# A nanobody against a bacterial DUF4911 protein

The target is a bacterial DUF4911 domain-containing protein, or possibly one domain of it. Its site consists of a helix and a neighbouring loop.

Target sequence: MSPSHEKGTAFESSVIAIPPARIAEFKAIIESYDNLATLRTEDPRRHHLRLYFASDQKDTVNQLIESLRERFEIRRLL

Starting nanobody (VHH) sequence: QVQLVESGGGLVQAGGSLRLSCAASGYISGILSMGWYRQAPGKERELVAGITSFLGTTYYADSVKGRFTISRDNAKNTVYLQMNSLKPEDTAVYYCAALVLGRRPKLYWGQGTQVTVSS

The two are predicted to dock like this:
């Protein structure tokens, strides 16, 4: 059993699309949580965002995104 | 802080139905959403259905849309997964999970219940 705190903990990402008007609010919500996920612009022209998270947070991040999906009109791309 | 108890798993023939239950206790006021996951041998665990606590907004994985229905009974703090038209590929251990808010959102997990669909 490997501790999730070890250096070299695997990171994963997910790519989503959010309407441009909703991005700032979504980002504020995600970044309000301690060490959950980092948002980066994947394609600024297409308004694609990439979420980065540790592999041991994959289910938590995924369920959070699905819980917000209708509110933010999120589309999963990758 | 949150306890989840699943029930309703079992053996069923293809085309049949099962209803899973997940009763929540403890710090239930902090639950944002409840989800059902499944994990087949040799595969990654996947979220197959979810329901939010306040509005009851639902989510379904594409593989189960139209066959599975998630619902909740707030008086019993219980979430149900009605599984119809079951296929052998639905065979898995099914887990209930509650997403609890805080400074960092966290999932609490049930023990899992086996669902086996014979052909």
């Amino acid at each position: 059993m490997s501790p999730s705190h070890e250096k070299g903990t695997a990171f994963e990402s997910s790519v989503i699309a959010i309407p441009p008007a909703r991005i700032a609010e979504f980002k504020a919500i995600i970044e309000s949580y301690d060490n959950l996920a980092t948002l980066r612009t994947e394609d600024p022209r297409r308004h694609h965002l990439r979420l980065y998270f540790a592999s041991d947070q994959k289910d938590t991040v995924n369920q959070l995104i699905e819980s917000l999906r209708e509110r933010f009109e999120i589309r999963r791309l990758l | 802080q949150v306890q989840l108890v699943e029930s309703g798993g079992g053996l069923v023939q293809a085309g049949g139905s099962l209803r899973l239950s997940c009763a929540a206790s403890g710090y239930i006021s902090g639950i944002l959403s409840m989800g059902w996951y499944r994990q087949a041998p040799g595969k990654e665990r996947e979220l197959v259905a979810g329901i939010t606590s306040f509005l009851g907004t639902t989510y379904y994985a594409d593989s189960v849309k139209g066959r599975f229905t998630i619902s909740r009974d707030n008086a019993k703090n219980t979430v149900y997964l009605q599984m119809n038209s079951l296929k052998p590929e639905d065979t898995a251990v099914y887990y209930c999970a509650a997403l609890v808010l805080g400074r960092r959102p966290k999932l609490y997990w049930g023990q899992g219940t086996q669902v086996t669909v014979s052909s």

Every structure and binding effect described here is computed, not measured. Numbering is sequential along each chain and follows no antibody scheme.

The target helix presents charged K58, D59 and E70, polar Q63 and S67, and hydrophobic L64, while the target loop runs from Y33 to L36. The binder meets the helix with its framework and all three CDR loops, and CDR3 also reaches the target loop. Each round makes a substitution in the current lead, the best design so far, and compares the two.

## The CDR loops along the site

Round 1 makes K106R in CDR3, where the lysine only grazes target T60. The prediction is essentially no change in binding, and the substitution is not kept. Arginine grazes the same residue, so trading one long cation for another probably matters little at this marginal contact.

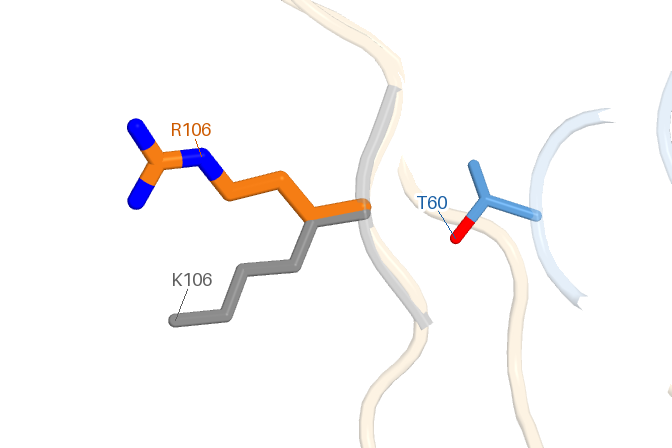
Binder K106R near target T60, with the old side chain gray, the new one orange and target residues blue. Each close-up shows one of several predicted models, with close polar atoms joined by dashes; only those that persist from model to model count as bonds in the text.

Round 2 makes S33P in CDR1. The serine hydrogen bonds to target Q63 and S67, and its backbone also bonds to Q63. For this variant, predicted affinity declines sharply, so serine stays. No reliable bound arrangement emerges. Proline has neither a hydroxyl nor a backbone NH and restricts the chain's shape, which probably undoes this polar attachment to the helix.

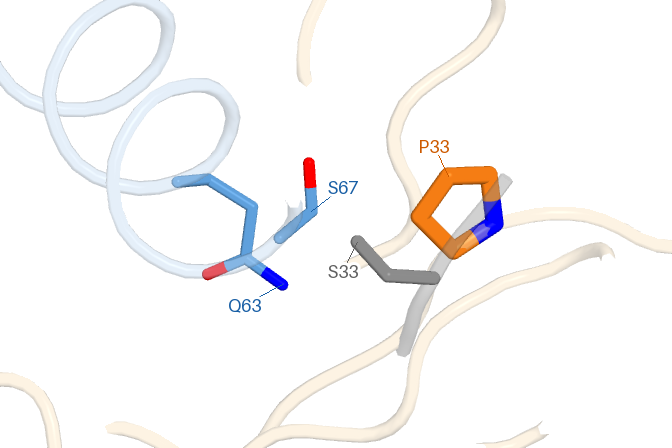
Binder S33P with target Q63 and S67.

Round 3 makes R104Y in CDR3, replacing an arginine that hydrogen bonds to the backbone of target N35 and rests against N35 and Q57. The substitution is predicted to be affinity-reducing and is dropped. Tyrosine lies against target D34 instead. The lost hydrogen bond may explain the decline, as may the loss of positive charge near an aspartate.

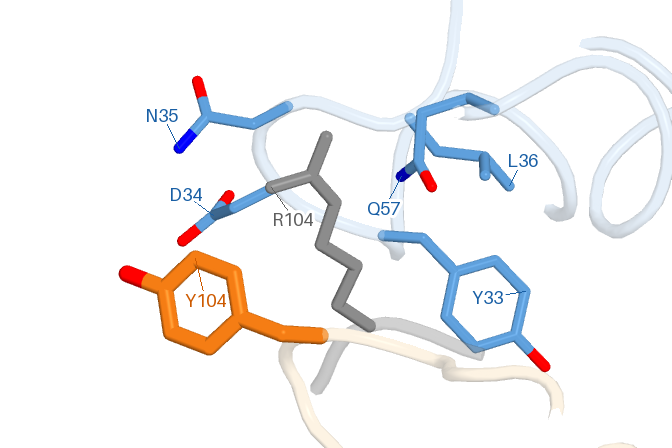
Binder R104Y with target Y33, D34, N35, L36 and Q57.

Round 4 makes T57R in CDR2, where threonine sits against target E70. Placed in the current lead, it shifts predicted binding very unfavorably and is discarded. The binder can no longer be placed with confidence. Arginine beside glutamate might suggest a salt bridge, but the long side chain may not fit where the compact threonine does.

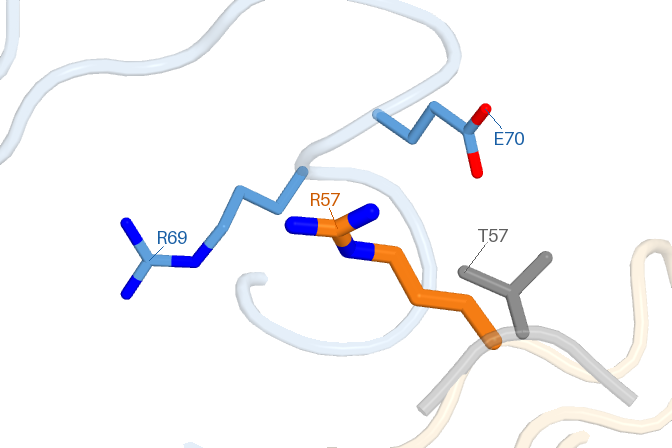
Binder T57R with target R69 and E70.

## CDR3 between the target loop and helix

Round 5 makes P105R, changing a proline that nestles against target Y33 and L36. With arginine present, modelled binding appears greatly diminished, and proline is retained. The variant has no dependable position on the target. A flexible, charged side chain is probably a poor partner for this aromatic and aliphatic patch, and proline may also help hold CDR3 in shape.

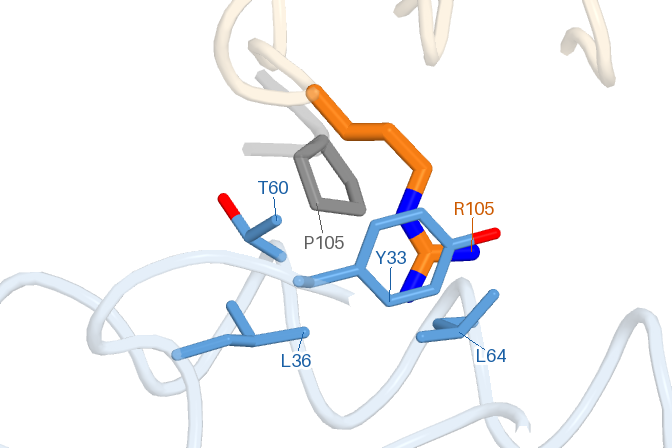
Binder P105R, overlaid on the earlier design's pose, with target Y33, L36, T60 and L64.

Round 6 makes L107A at a leucine lying across target D59, T60 and Q63. When it is modelled, the complex is strongly destabilized, so leucine stays. The new contacts cannot be established. Even polar residues offer carbon surfaces for packing, and alanine's methyl group is likely too short to cover this stretch of helix.

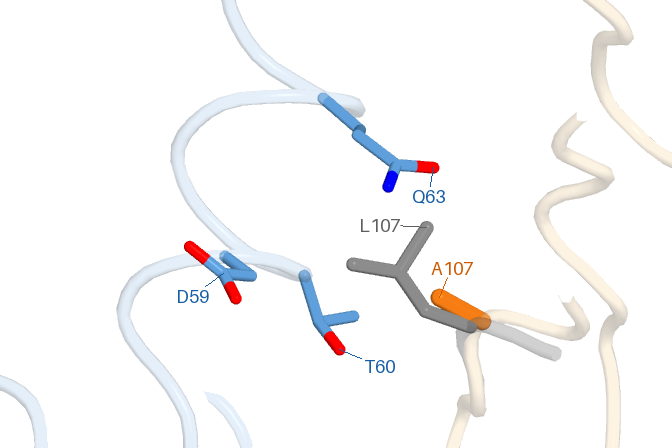
Binder L107A with target D59, T60 and Q63.

## CDR2 and CDR1

Round 7 makes L55G in CDR2, where leucine has no persistent contact with the target. The result is a better predicted binder, which becomes the current lead. Glycine makes no lasting contact either, so the contacts do not explain the gain. It may ease a turn in the loop or remove an exposed hydrophobic group.

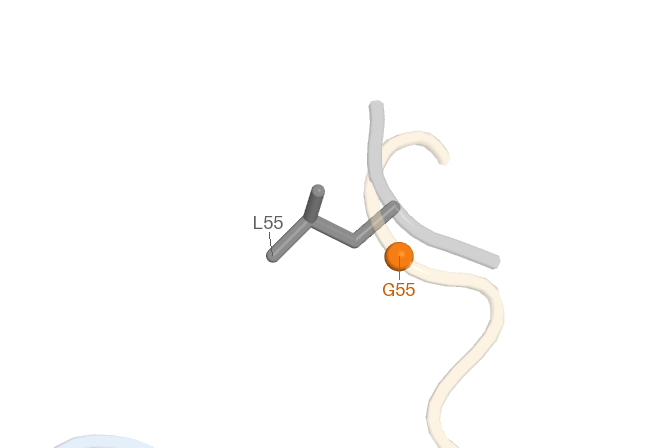
Binder L55G, with no target residue close enough to be drawn.

Round 8 makes L32M in CDR1, at a leucine resting on target S67. Predicted affinity holds about steady, and the substitution is not carried forward. Methionine reaches target L64 and L68 as well as S67. Its wider reach may be offset by the cost of ordering a more flexible side chain.

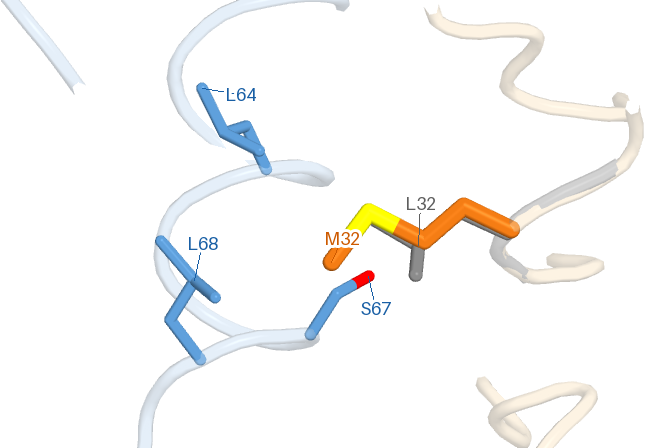
Binder L32M with target L64, S67 and L68.

Round 9 makes M34I in CDR1, where methionine just brushes target Q63. The substitution is computed to be affinity-enhancing and joins L55G in the current lead. Isoleucine touches the target just as lightly, but the backbone of binder A97 gains a hydrogen bond to target Q63. The benefit may be indirect, through packing within the nanobody, and the new bond is not necessarily its cause.

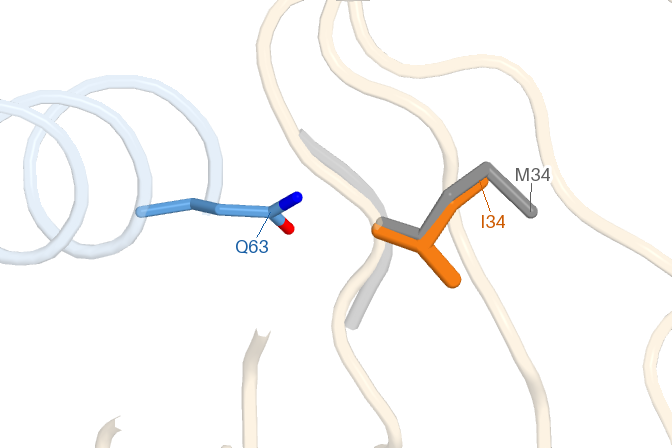
Binder M34I with target Q63.

Round 10 makes G35F at the adjacent glycine, which also lightly touches target Q63. In the current lead, it produces a large unfavorable shift in predicted binding and is left out. No convincing complex is obtained. A phenyl ring probably finds no room here, crowding either the target helix or the binder residues around it.

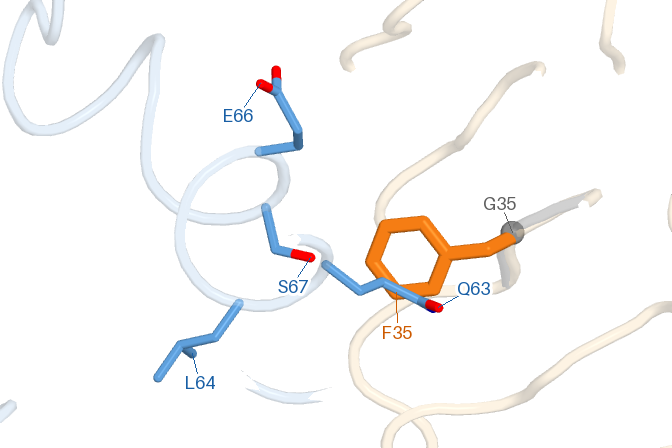
Binder G35F, overlaid on the earlier design's pose, with target Q63, L64, E66 and S67.

## CDR3 along the helix

Round 11 repeats K106R, now alongside L55G and M34I, with the lysine still skimming target T60. In its presence, modelled binding appears essentially unaffected, and lysine remains. Arginine again makes only a glancing contact with that threonine, consistent with a peripheral position that accepts either cation.

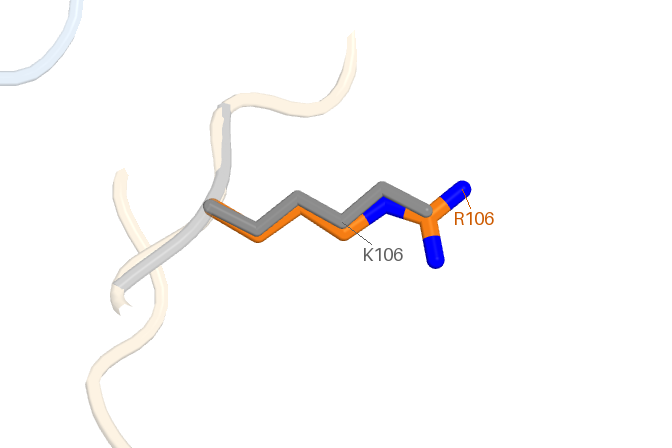
Binder K106R, with no target residue near enough to be drawn.

Round 12 makes L99P at a leucine that presses against target Q63 and L64. The modelled complex is greatly destabilized, and the substitution is dropped. Proline still meets both residues, but the binder shifts on the target. Binder L32 leaves target S67, and the salt bridges from binder E44 to target K58 and from binder R45 to target D59 break. Proline's constrained backbone probably reshapes CDR3, with effects that spread as far as the framework contacts.

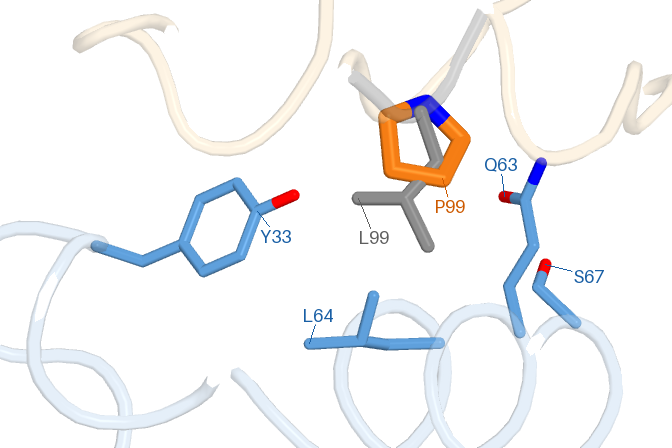
Binder L99P, with the old binder overlaid on the new pose, beside target Y33, Q63, L64 and S67.

## CDR1 along the helix

Round 13 makes L32Y, returning to the leucine that rests on target S67. For this variant, predicted affinity improves, and tyrosine enters the current lead. It lies against target S67 and L68. Methionine also reaches L68 without any gain, so that contact alone is not the explanation. A broad, rigid ring may cover this part of the helix more effectively.

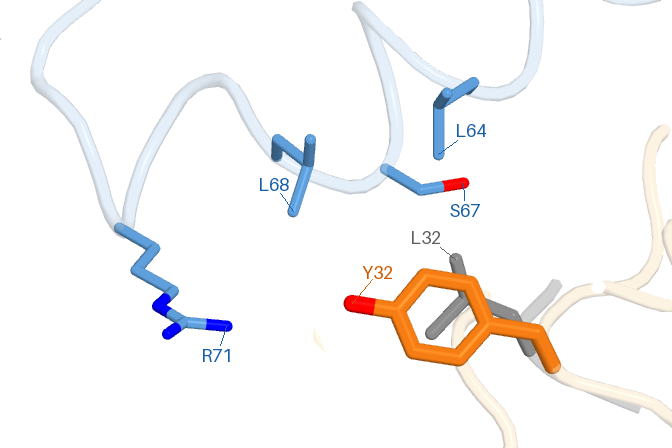
Binder L32Y with target L64, S67, L68 and R71.

Round 14 makes I34F, where isoleucine has only a faint contact with target Q63. The substitution is predicted to be roughly affinity-neutral, so isoleucine stays. Phenylalanine keeps the faint contact, while the backbone hydrogen bond from binder A97 to target Q63 disappears. That bond therefore seems insufficient to explain the advantage over methionine. Isoleucine and phenylalanine may both support CDR1 better from within.

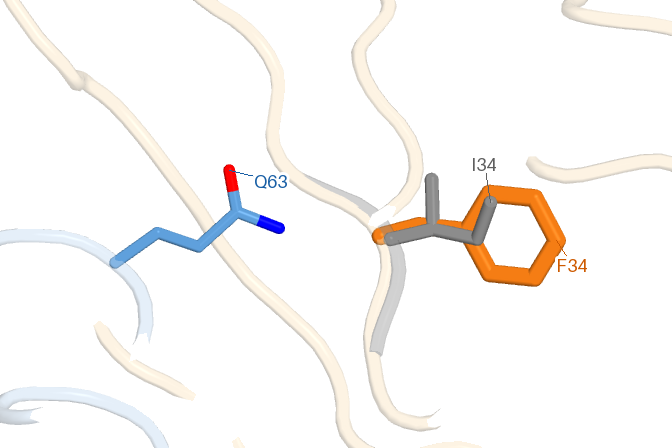
Binder I34F with target Q63.

## CDR3 beside target Y33

Round 15 makes L101K. This leucine sits against target Y33 in the starting design, but in the current lead it only brushes Y33 and L64. The substitution shifts predicted binding unfavorably and is not kept. Lysine forms no consistent target contact, and its charge is probably ill suited to these largely nonpolar neighbours.

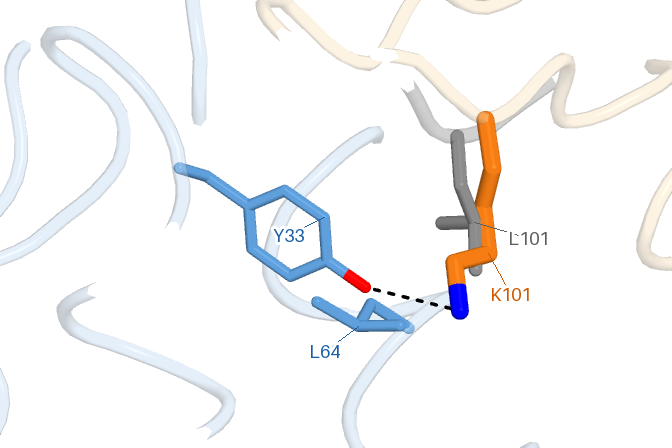
Binder L101K with target Y33 and L64.

Round 16 makes L101W at the same leucine, with its light touch on target Y33 and L64. With tryptophan present, computed binding appears greatly diminished, and leucine is retained. The ring does settle against target Y33, but binder R104 loses the contact it has by now with target D34. The extra bulk may displace CDR3 from the target loop, costing more than the closer local packing gains.

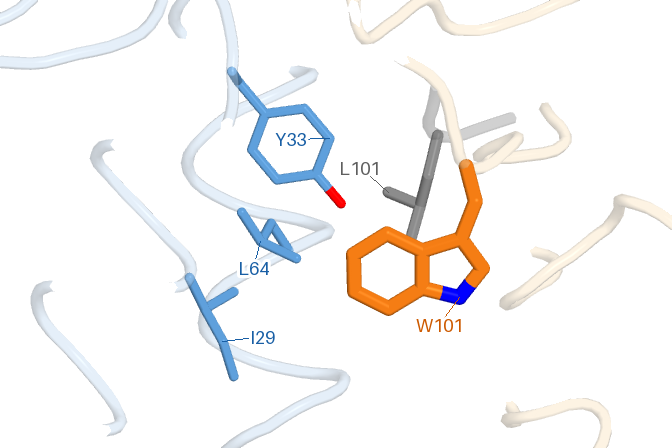
Binder L101W with target I29, Y33 and L64.

## The whole interface

The best design overall is the one from round 13, carrying L32Y, M34I and L55G. It is predicted to bind far better than the starting nanobody, and its interface is modelled with confidence.

Final sequence: QVQLVESGGGLVQAGGSLRLSCAASGYISGIYSIGWYRQAPGKERELVAGITSFGGTTYYADSVKGRFTISRDNAKNTVYLQMNSLKPEDTAVYYCAALVLGRRPKLYWGQGTQVTVSS

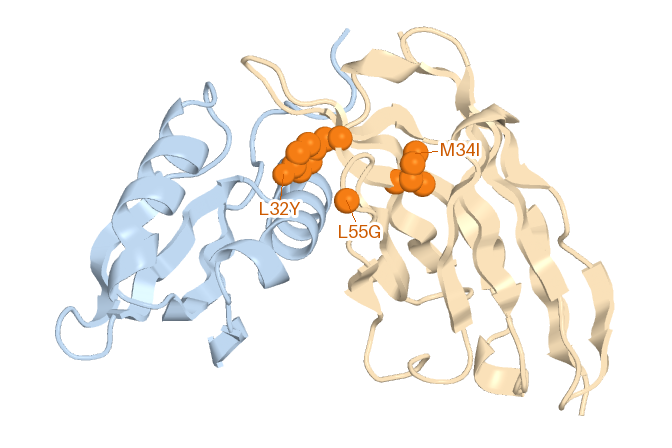
The final complex, with the target pale blue, the binder pale orange and side chains that differ from the start as orange spheres.

The predictions favor a binder that surrounds target Q63 with hydrogen bonding groups, supplied by binder S33 and Y37, and with aliphatic packing from binder L47, L99 and L107. Binder E44 and R45 complement the charges of target K58 and D59, although no round tests the framework positions. At the target loop, the models favor binder P105 against target Y33 and L36, with binder R104 and the untested R103 beside target D34.

Around this core, the predictions favor tyrosine at binder position 32, isoleucine or phenylalanine at 34, glycine at 35 and 55, compact threonine at 57 and medium-sized, nonpolar leucine at 101. Either lysine or arginine serves at 106. They disfavor proline at 33 or 99, a bulky ring at 35 or 101, tyrosine at 104, shortening of the side chain at 107, and long positive side chains at 57, 101 or 105.